The target is a HicB-like antitoxin domain-containing protein from bacteria.

Target sequence: MRRKPAKPAFNKVKNSYTVVVERDPESKWLVGEVVELPGCYTQAPDLPSLESNVREAISVYLKTASPEEPLPDFVGTWRVEVLA

Starting minibinder: GLSEEEAADLLIEYLQNNPDASVEETARWVIENLPEYFGEYIDPENVSPADFSKVESRVARMVHFYNTAREHRGKPKKYDRMIRRVFKRQLRRQ

Every structure here is a computed model, and every verdict on binding comes from a predicted score of the interface, not from a measurement.

The first mutant carried p.Thr68Val. Thr68 lay on the binder's helix 3, where it made only light contact with the target's Thr42 and Gln43, on a strand, and Asn53, on a helix. The mutant is expected to be a much weaker binder, so the starting design remained the current lead. No reliable placement of Val68 against the target emerged. Valine is close to threonine in size but has no hydroxyl, so the loss of that polar group is the likeliest reason.

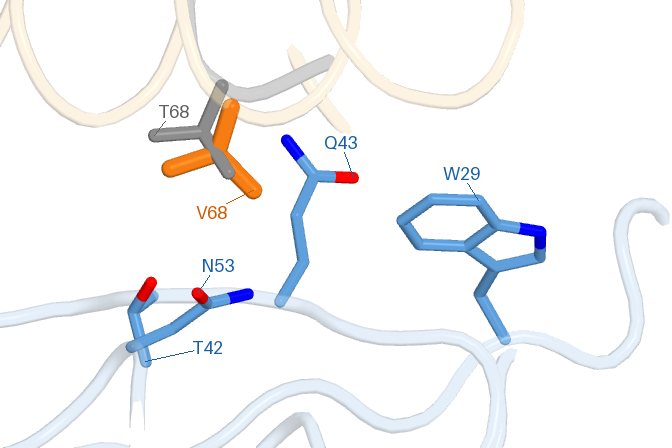
Close-up of p.Thr68Val with the target's Trp29, Thr42, Gln43 and Asn53; the old side chain is gray, the new one orange and the target's residues blue. Here and below, any dashes link polar atoms that lie close in one sampled model; the discussion ignores those that don't recur across predictions.

The next mutant combined p.Arg61Lys on helix 3 with p.Met82Leu on helix 4. Arg61 lay against the target's Tyr61 and hydrogen-bonded to its Thr64, both helical residues. Met82 sat over the target strands, touching Asp24, Val31 and Gln43. By the score the pair was far inferior, and neither swap was kept. The model gave no trustworthy contacts for Lys61 or Leu82. Lysine keeps the positive charge but not arginine's flat, broad head, and leucine is nonpolar like methionine but shaped differently. Which change did the harm cannot be told from this mutant.

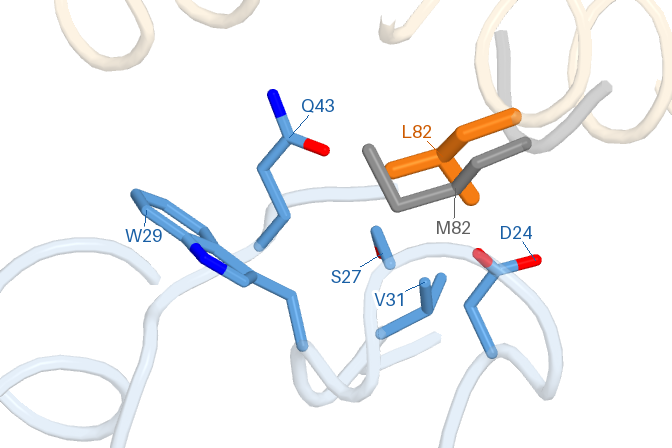
Close-up of p.Met82Leu with the target's Asp24, Ser27, Trp29, Val31 and Gln43.

p.Phe65Arg came next, on helix 3. Phe65 covered a stretch of target strand, touching Tyr41, Thr42 and Gln43. The calculation strongly disfavored the mutant, and phenylalanine stayed. Arg65 had no dependable position at the interface. A likely reason is that a charged side chain replaced a nonpolar aromatic one beside Tyr41, where burying a charge is costly.

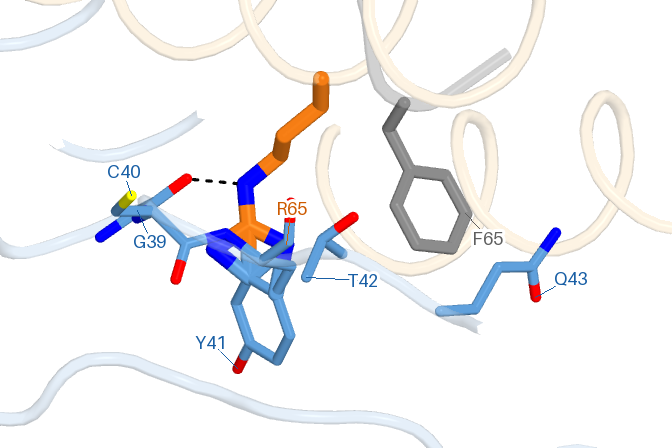
Close-up of p.Phe65Arg with the target's Gly39, Cys40, Tyr41, Thr42 and Gln43.

Four residues along the same helix, p.Ala69Gly removed a single methyl group. Ala69 rested on the target's Gln43. This mutant is expected to be a stronger binder, and it became the current lead, so Gly69 was carried forward. Gly69 itself made less contact with Gln43 than alanine had. Elsewhere, the binder's His64 gained a hydrogen bond to the target's Thr42 but gave up its contact with Val60. Perhaps the smaller residue eased the fit of the helix against the strand, though the contacts alone do not prove it.

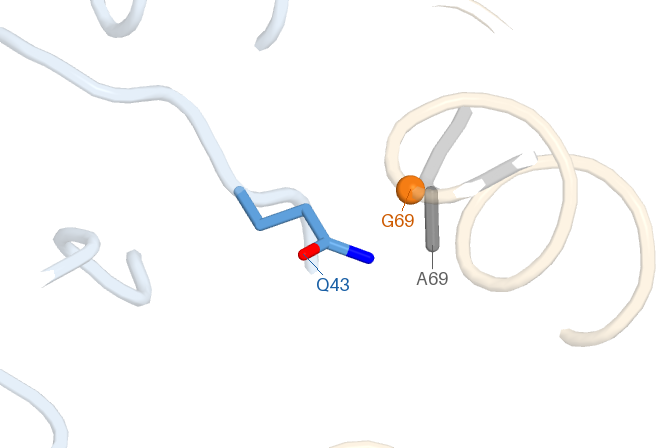
Close-up of p.Ala69Gly with the target's Gln43.

Another double mutant joined p.Phe65Met on helix 3 to p.Arg89Tyr on helix 4. In the current lead, Phe65 touched the target's Tyr41, Thr42 and Gln43, and its backbone hydrogen-bonded to Gln43. Arg89 formed a salt bridge with the target's Glu22, on a strand, and lay against Tyr41. The modelled interaction became far weaker, and both swaps were dropped. Met65 kept every contact of its predecessor, backbone bond included. Tyr89 instead met the target's Pro38 and Gly39, and the bridge to Glu22 was gone, as was one between the binder's Arg85 and the target's Asp24. Lost charge pairing is a plausible cause, but the two swaps were not tested apart.

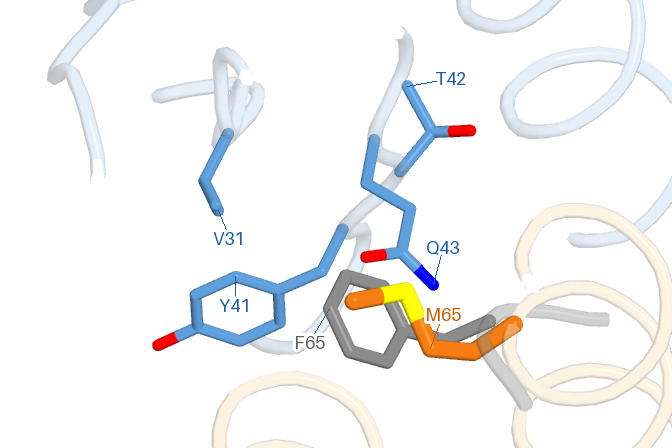
Close-up of p.Phe65Met with the target's Val31, Tyr41, Thr42 and Gln43.

Position 65 changed again in a mutant with p.Phe65Asn and p.Arg85Glu. Phe65 had the same contacts as before, while Arg85, on helix 4, bridged the target's acidic Glu22 and Asp24. The pair is predicted to diminish binding severely, and the current lead stood. Neither new side chain settled into a believable contact. Glutamate would place a negative charge beside two others, and asparagine is smaller and more polar than phenylalanine; either could hurt, and the result does not apportion the blame.

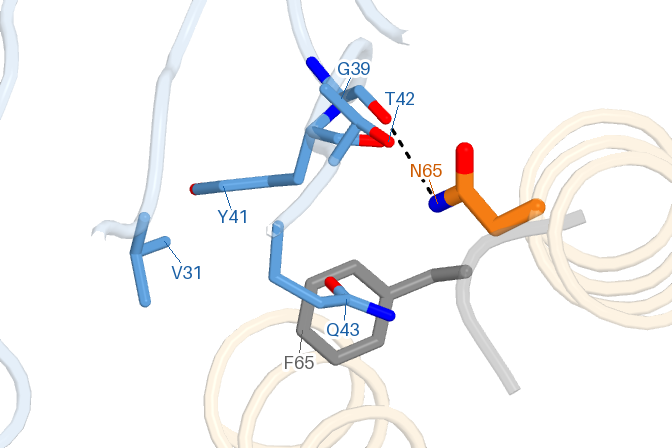
Close-up of p.Phe65Asn with the target's Val31, Gly39, Tyr41, Thr42 and Gln43.

p.Arg93Gln lay near the binder's C-terminal end, in a loop, where Arg93 touched the target's Pro38. The score barely moved, and arginine was retained. Gln93 touched Pro38 as well. With no charged partner on the target listed for Arg93, giving up its charge probably cost little.

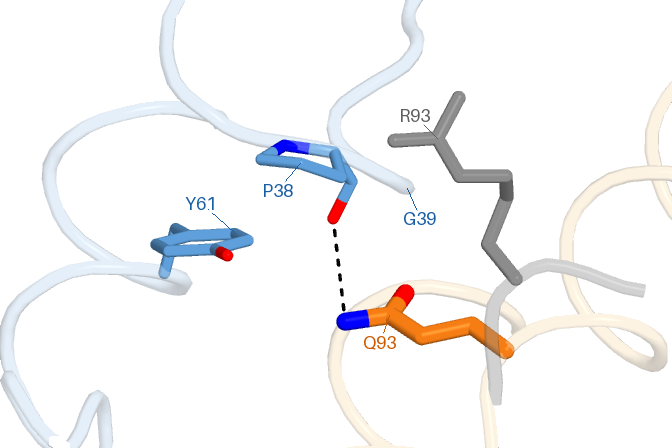
Close-up of p.Arg93Gln with the target's Pro38, Gly39 and Tyr61.

At the other end of the chain, p.Leu2Ile exchanged one nonpolar residue for another of the same size. Leu2 sat in a loop and had no lasting contact with the target. Predicted binding was essentially unchanged, and the swap was not adopted. Ile2 did not reach the target either. The binder's Arg61 gained a hydrogen bond to the backbone of the target's Pro38, with no visible benefit. A conservative swap away from the interface would be expected to matter little.

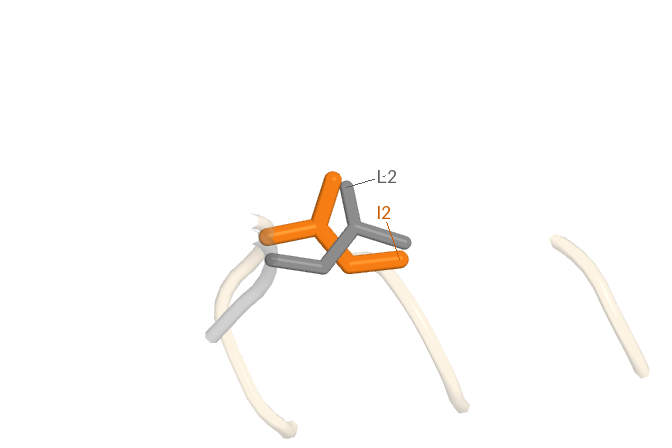
Close-up of p.Leu2Ile, with no target residue close enough to be drawn.

p.Thr68Ile returned to the middle of helix 3. In the current lead, Thr68 touched the target's Gln43 and hydrogen-bonded to it. The mutant was greatly inferior by the score, so threonine stayed. Ile68 still met Gln43 but could not hydrogen-bond to it. The link from the binder's His64 to Thr42 and the bridge from Arg85 to Asp24 vanished too. Like valine, isoleucine lacks a hydroxyl, which again points to a need for a polar group here.

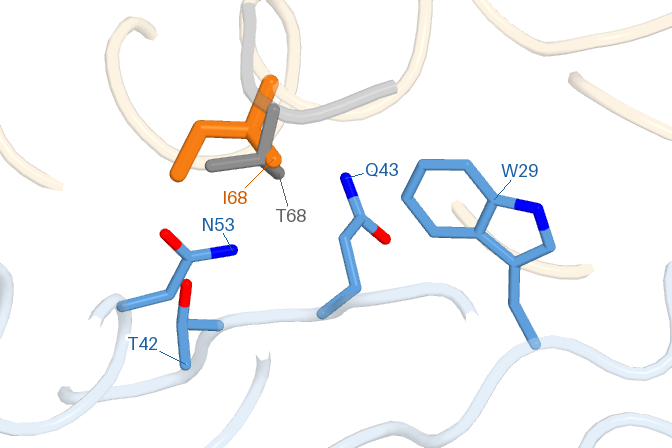
Close-up of p.Thr68Ile with the target's Trp29, Thr42, Gln43 and Asn53.

In the loop after helix 3, p.His72Glu was tried. His72 lay against the target's Trp29, an aromatic strand residue. The calculation favored this mutant, which became the current lead, with Glu72 joining Gly69. Glu72 also rested on Trp29. Around it, the binder's His64 regained Val60 and Tyr79 reached Trp29, while the hydrogen bonds from His64 to Thr42 and from Thr68 to Gln43 disappeared. This mixture of gains and losses does not clearly explain the improvement.

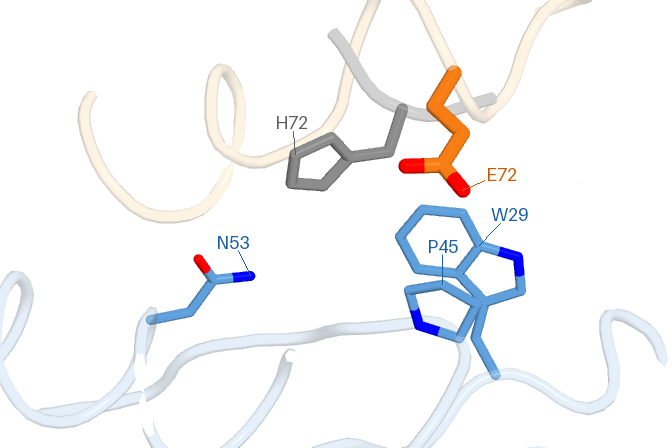
Close-up of p.His72Glu with the target's Trp29, Pro45 and Asn53.

p.His64Met tested helix 3 where it crosses a target helix. His64 nestled among the target's Glu56, Ala57 and Val60. Here the modelled interaction weakened drastically, and histidine was kept. Met64 could not be placed with any confidence. Methionine can meet nonpolar neighbors such as Ala57 and Val60 but offers little to acidic Glu56, so losing histidine's polar ring is a reasonable suspect.

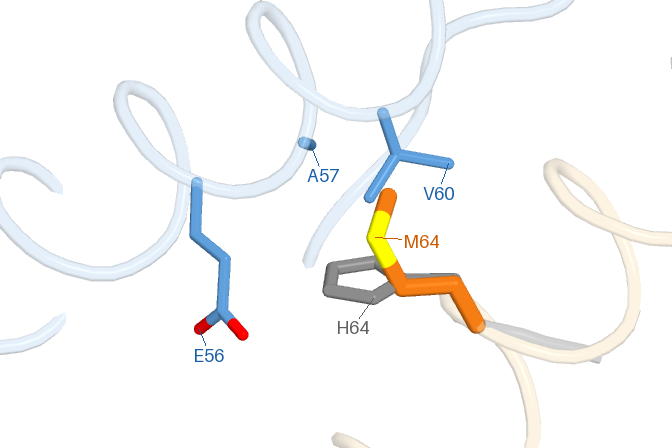
Close-up of p.His64Met, the mutant laid onto the earlier design's pose, with the target's Glu56, Ala57 and Val60.

A related mutant paired p.His64Phe with p.Arg85Glu. The same three target residues surrounded His64, and Arg85 again bridged Glu22 and Asp24. A much weaker binder is expected from this pair, and the current lead was unchanged. No firm contacts could be assigned to Phe64 or Glu85. Phenylalanine keeps a ring but not its polarity, and glutamate reverses the charge opposite two acids. Both are likely faults, but this mutant cannot rank them.

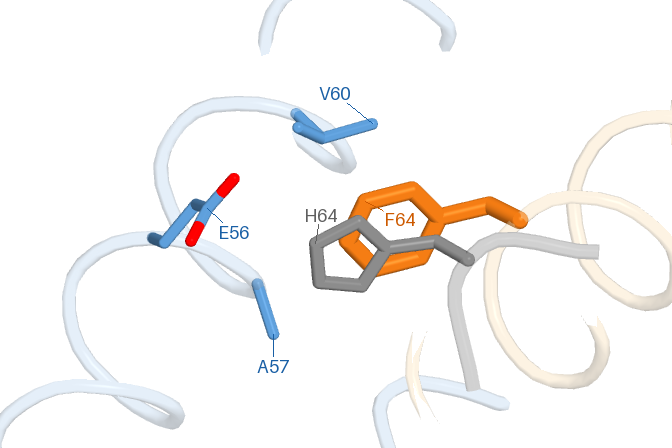
Close-up of p.His64Phe with the target's Glu56, Ala57 and Val60.

p.Ala60Pro fell within helix 3. Ala60 only grazed the target's Val60 and Thr64. The swap is predicted to diminish binding profoundly, and it was rejected. The new residue had no credible place at the interface. Proline lacks the backbone hydrogen that helices use for their internal bonding, so the damage was probably to the helix itself rather than to Ala60's slight contact.

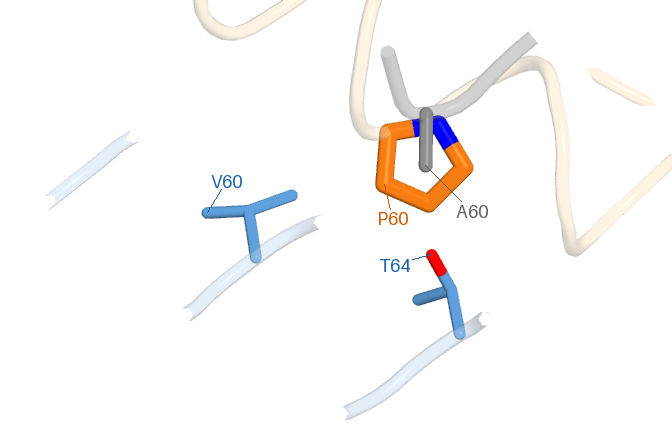
Close-up of p.Ala60Pro with the target's Val60 and Thr64.

Next door, p.Arg61Tyr replaced the arginine lying against the target's Tyr61. By the calculation the mutant was heavily disfavored, and Arg61 remained. Tyr61 of the binder found no convincing position against the target. Tyrosine is flat but uncharged, whereas the lysine tried earlier in company was charged but not flat. Arginine combines both features, which may be why it suits this spot.

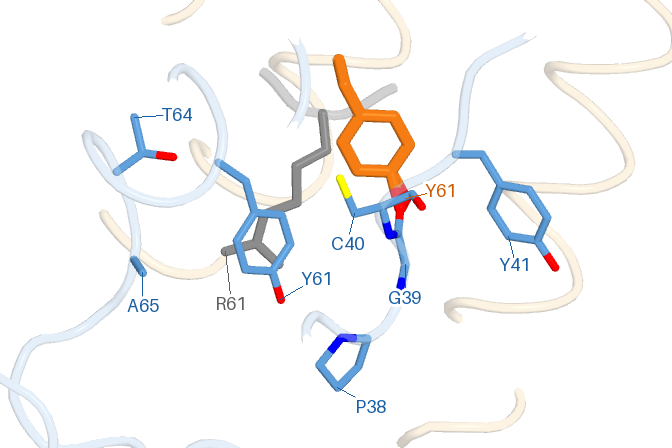
Close-up of p.Arg61Tyr with the target's Pro38, Gly39, Cys40, Tyr41, Tyr61, Thr64 and Ala65.

On helix 4, p.Arg81Met addressed a salt bridge between Arg81 and the target's Glu26, a loop residue. The score fell steeply, and the swap was abandoned. Contacts for Met81 could not be read from the model. Methionine carries no charge, so it cannot replace the bridge to Glu26, and that loss is the simplest explanation.

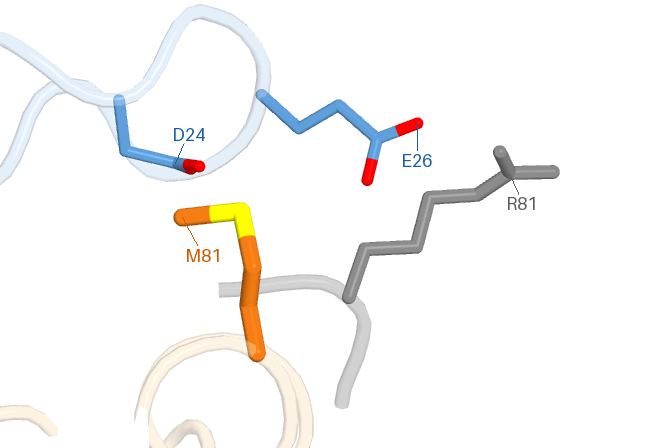
Close-up of p.Arg81Met, the mutant laid onto the earlier design's pose, with the target's Asp24 and Glu26.

p.Val86Ala trimmed a nonpolar side chain on helix 4 that lay against the target's Tyr41. Despite the modest change, the mutant is expected to bind far more weakly, and valine stayed. Ala86 still touched Tyr41, and its backbone even hydrogen-bonded to it. Several polar links appeared elsewhere, including one from the binder's Arg81 to Asp24, but Met82 lost Val31, Tyr79 lost Trp29 and His64 lost Val60. Alanine's smaller nonpolar surface probably left this region less well filled.

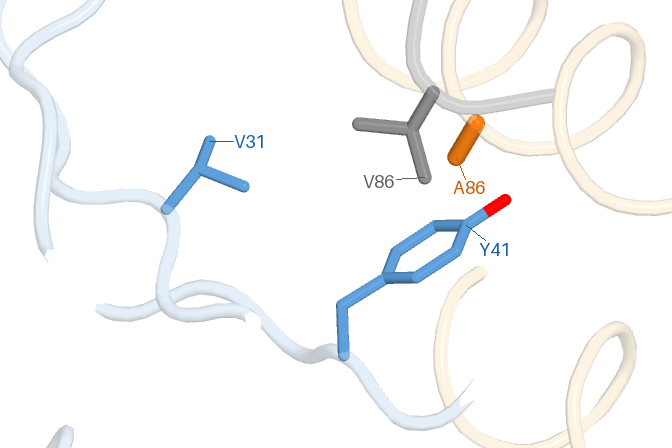
Close-up of p.Val86Ala with the target's Val31 and Tyr41.

Two helix 4 swaps then came together, p.Tyr79Gln and p.Gln90Met. Tyr79 touched the target's Ser27 and Trp29. Gln90 lay against Gly39 and Tyr41 and hydrogen-bonded to the backbone of Gly39. The combination is predicted to boost binding, and both swaps entered the current lead. Gln79 kept Trp29 and gained a hydrogen bond to Gln43, while Met90 kept only Tyr41. The binder's Val86 also reached Val31. A polar partner for Gln43 and a nonpolar one for Tyr41 both make sense, but the gain belongs to the pair.

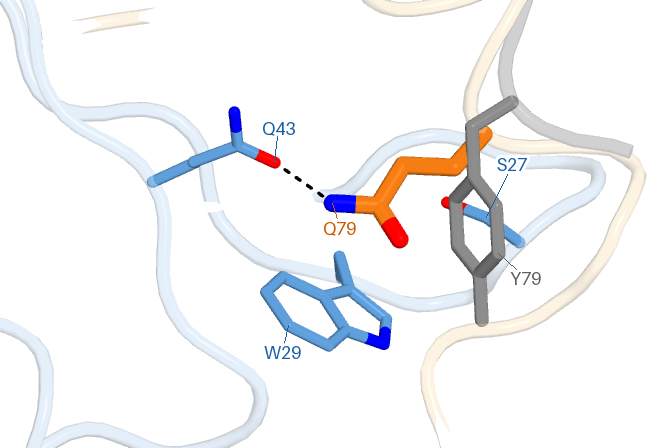
Close-up of p.Tyr79Gln with the target's Ser27, Trp29 and Gln43.

p.Gln79Leu then changed position 79 alone. Gln79 touched Trp29 and hydrogen-bonded to Gln43. This mutant was inferior by the score, though not drastically, and glutamine was kept. Leu79 still lay against Trp29 but had no bond to Gln43. Leucine cannot form that polar link, which probably accounts for the decline.

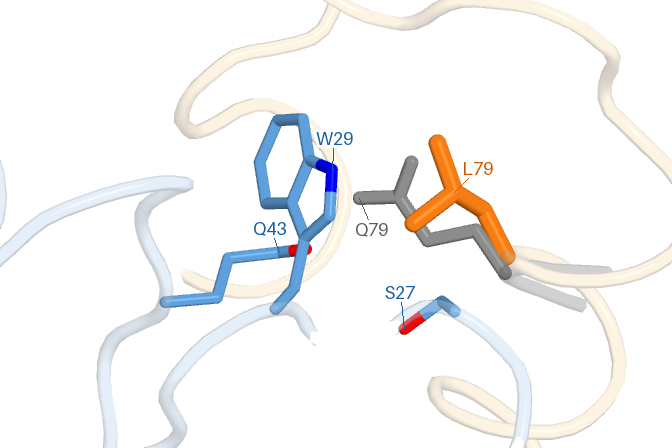
Close-up of p.Gln79Leu with the target's Ser27, Trp29 and Gln43.

p.Arg93Gln was tried again, now in the current lead, where Arg93 no longer had a stable target contact. The outcome was a virtual tie, and arginine stayed. Gln93 touched Pro38 and hydrogen-bonded to the backbone of Gly39, yet these additions brought no predicted advantage. Why they counted for so little is not evident from the contacts.

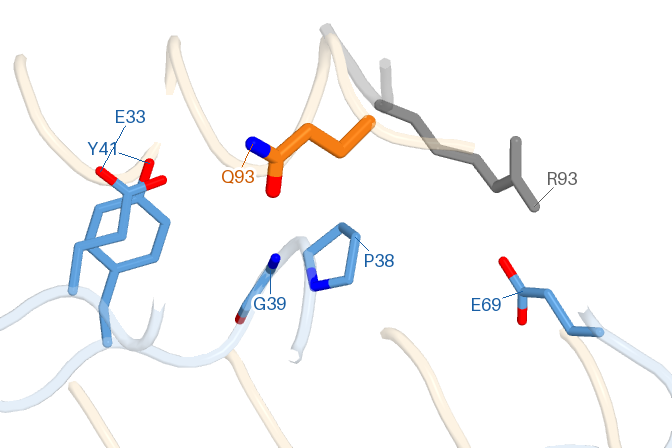
Close-up of p.Arg93Gln with the target's Glu33, Pro38, Gly39, Tyr41 and Glu69.

The best design overall therefore carried p.Ala69Gly, p.His72Glu, p.Tyr79Gln and p.Gln90Met, and is predicted to be a far stronger binder than the starting design. In its model, Glu72 hydrogen-bonded to the target's Asn53 as well as touching Trp29.

Final design: GLSEEEAADLLIEYLQNNPDASVEETARWVIENLPEYFGEYIDPENVSPADFSKVESRVARMVHFYNTGREERGKPKKQDRMIRRVFKRMLRRQ

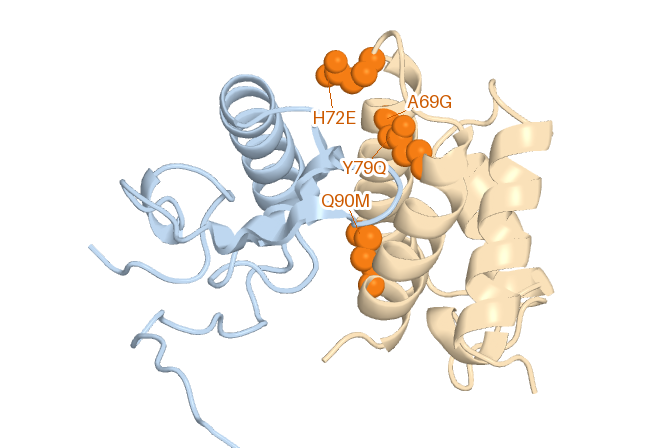
The whole final complex, with the target pale blue, the binder pale orange and the side chains that differ from the start shown as orange spheres.

The predictions favor a binder that meets this target with two helices of different character. Helix 4 should present positive charge to the acidic Glu22, Asp24 and Glu26. Arg81 has the clearest support, since its loss alone was costly; Arg85 and Arg89 fit the same logic but were changed only alongside other residues. Between these charges, the strand residues Val31 and Tyr41 call for nonpolar side chains. Val86 should not be trimmed to alanine, and Met82 appears suitable, though it was tested only in a pair.

On helix 3, Phe65 should stay nonpolar over Tyr41, Thr42 and Gln43: arginine failed there by itself, while methionine and asparagine failed only in company. Thr68 needs its hydroxyl, as neither valine nor isoleucine would do. His64 suits the mixed surface of Glu56, Ala57 and Val60 better than methionine, and probably better than phenylalanine. Arg61 belongs beside Tyr61 and Thr64, position 69 favors glycine over alanine, and proline should be kept out of position 60.

Near Trp29, glutamate is preferred to histidine at 72, and glutamine to leucine at 79, where Gln43 offers a polar partner. Met90 is promising against Tyr41, but its own share of the gain is unknown. Positions 2 and 93 tolerated the swaps tried, so effort is better spent elsewhere.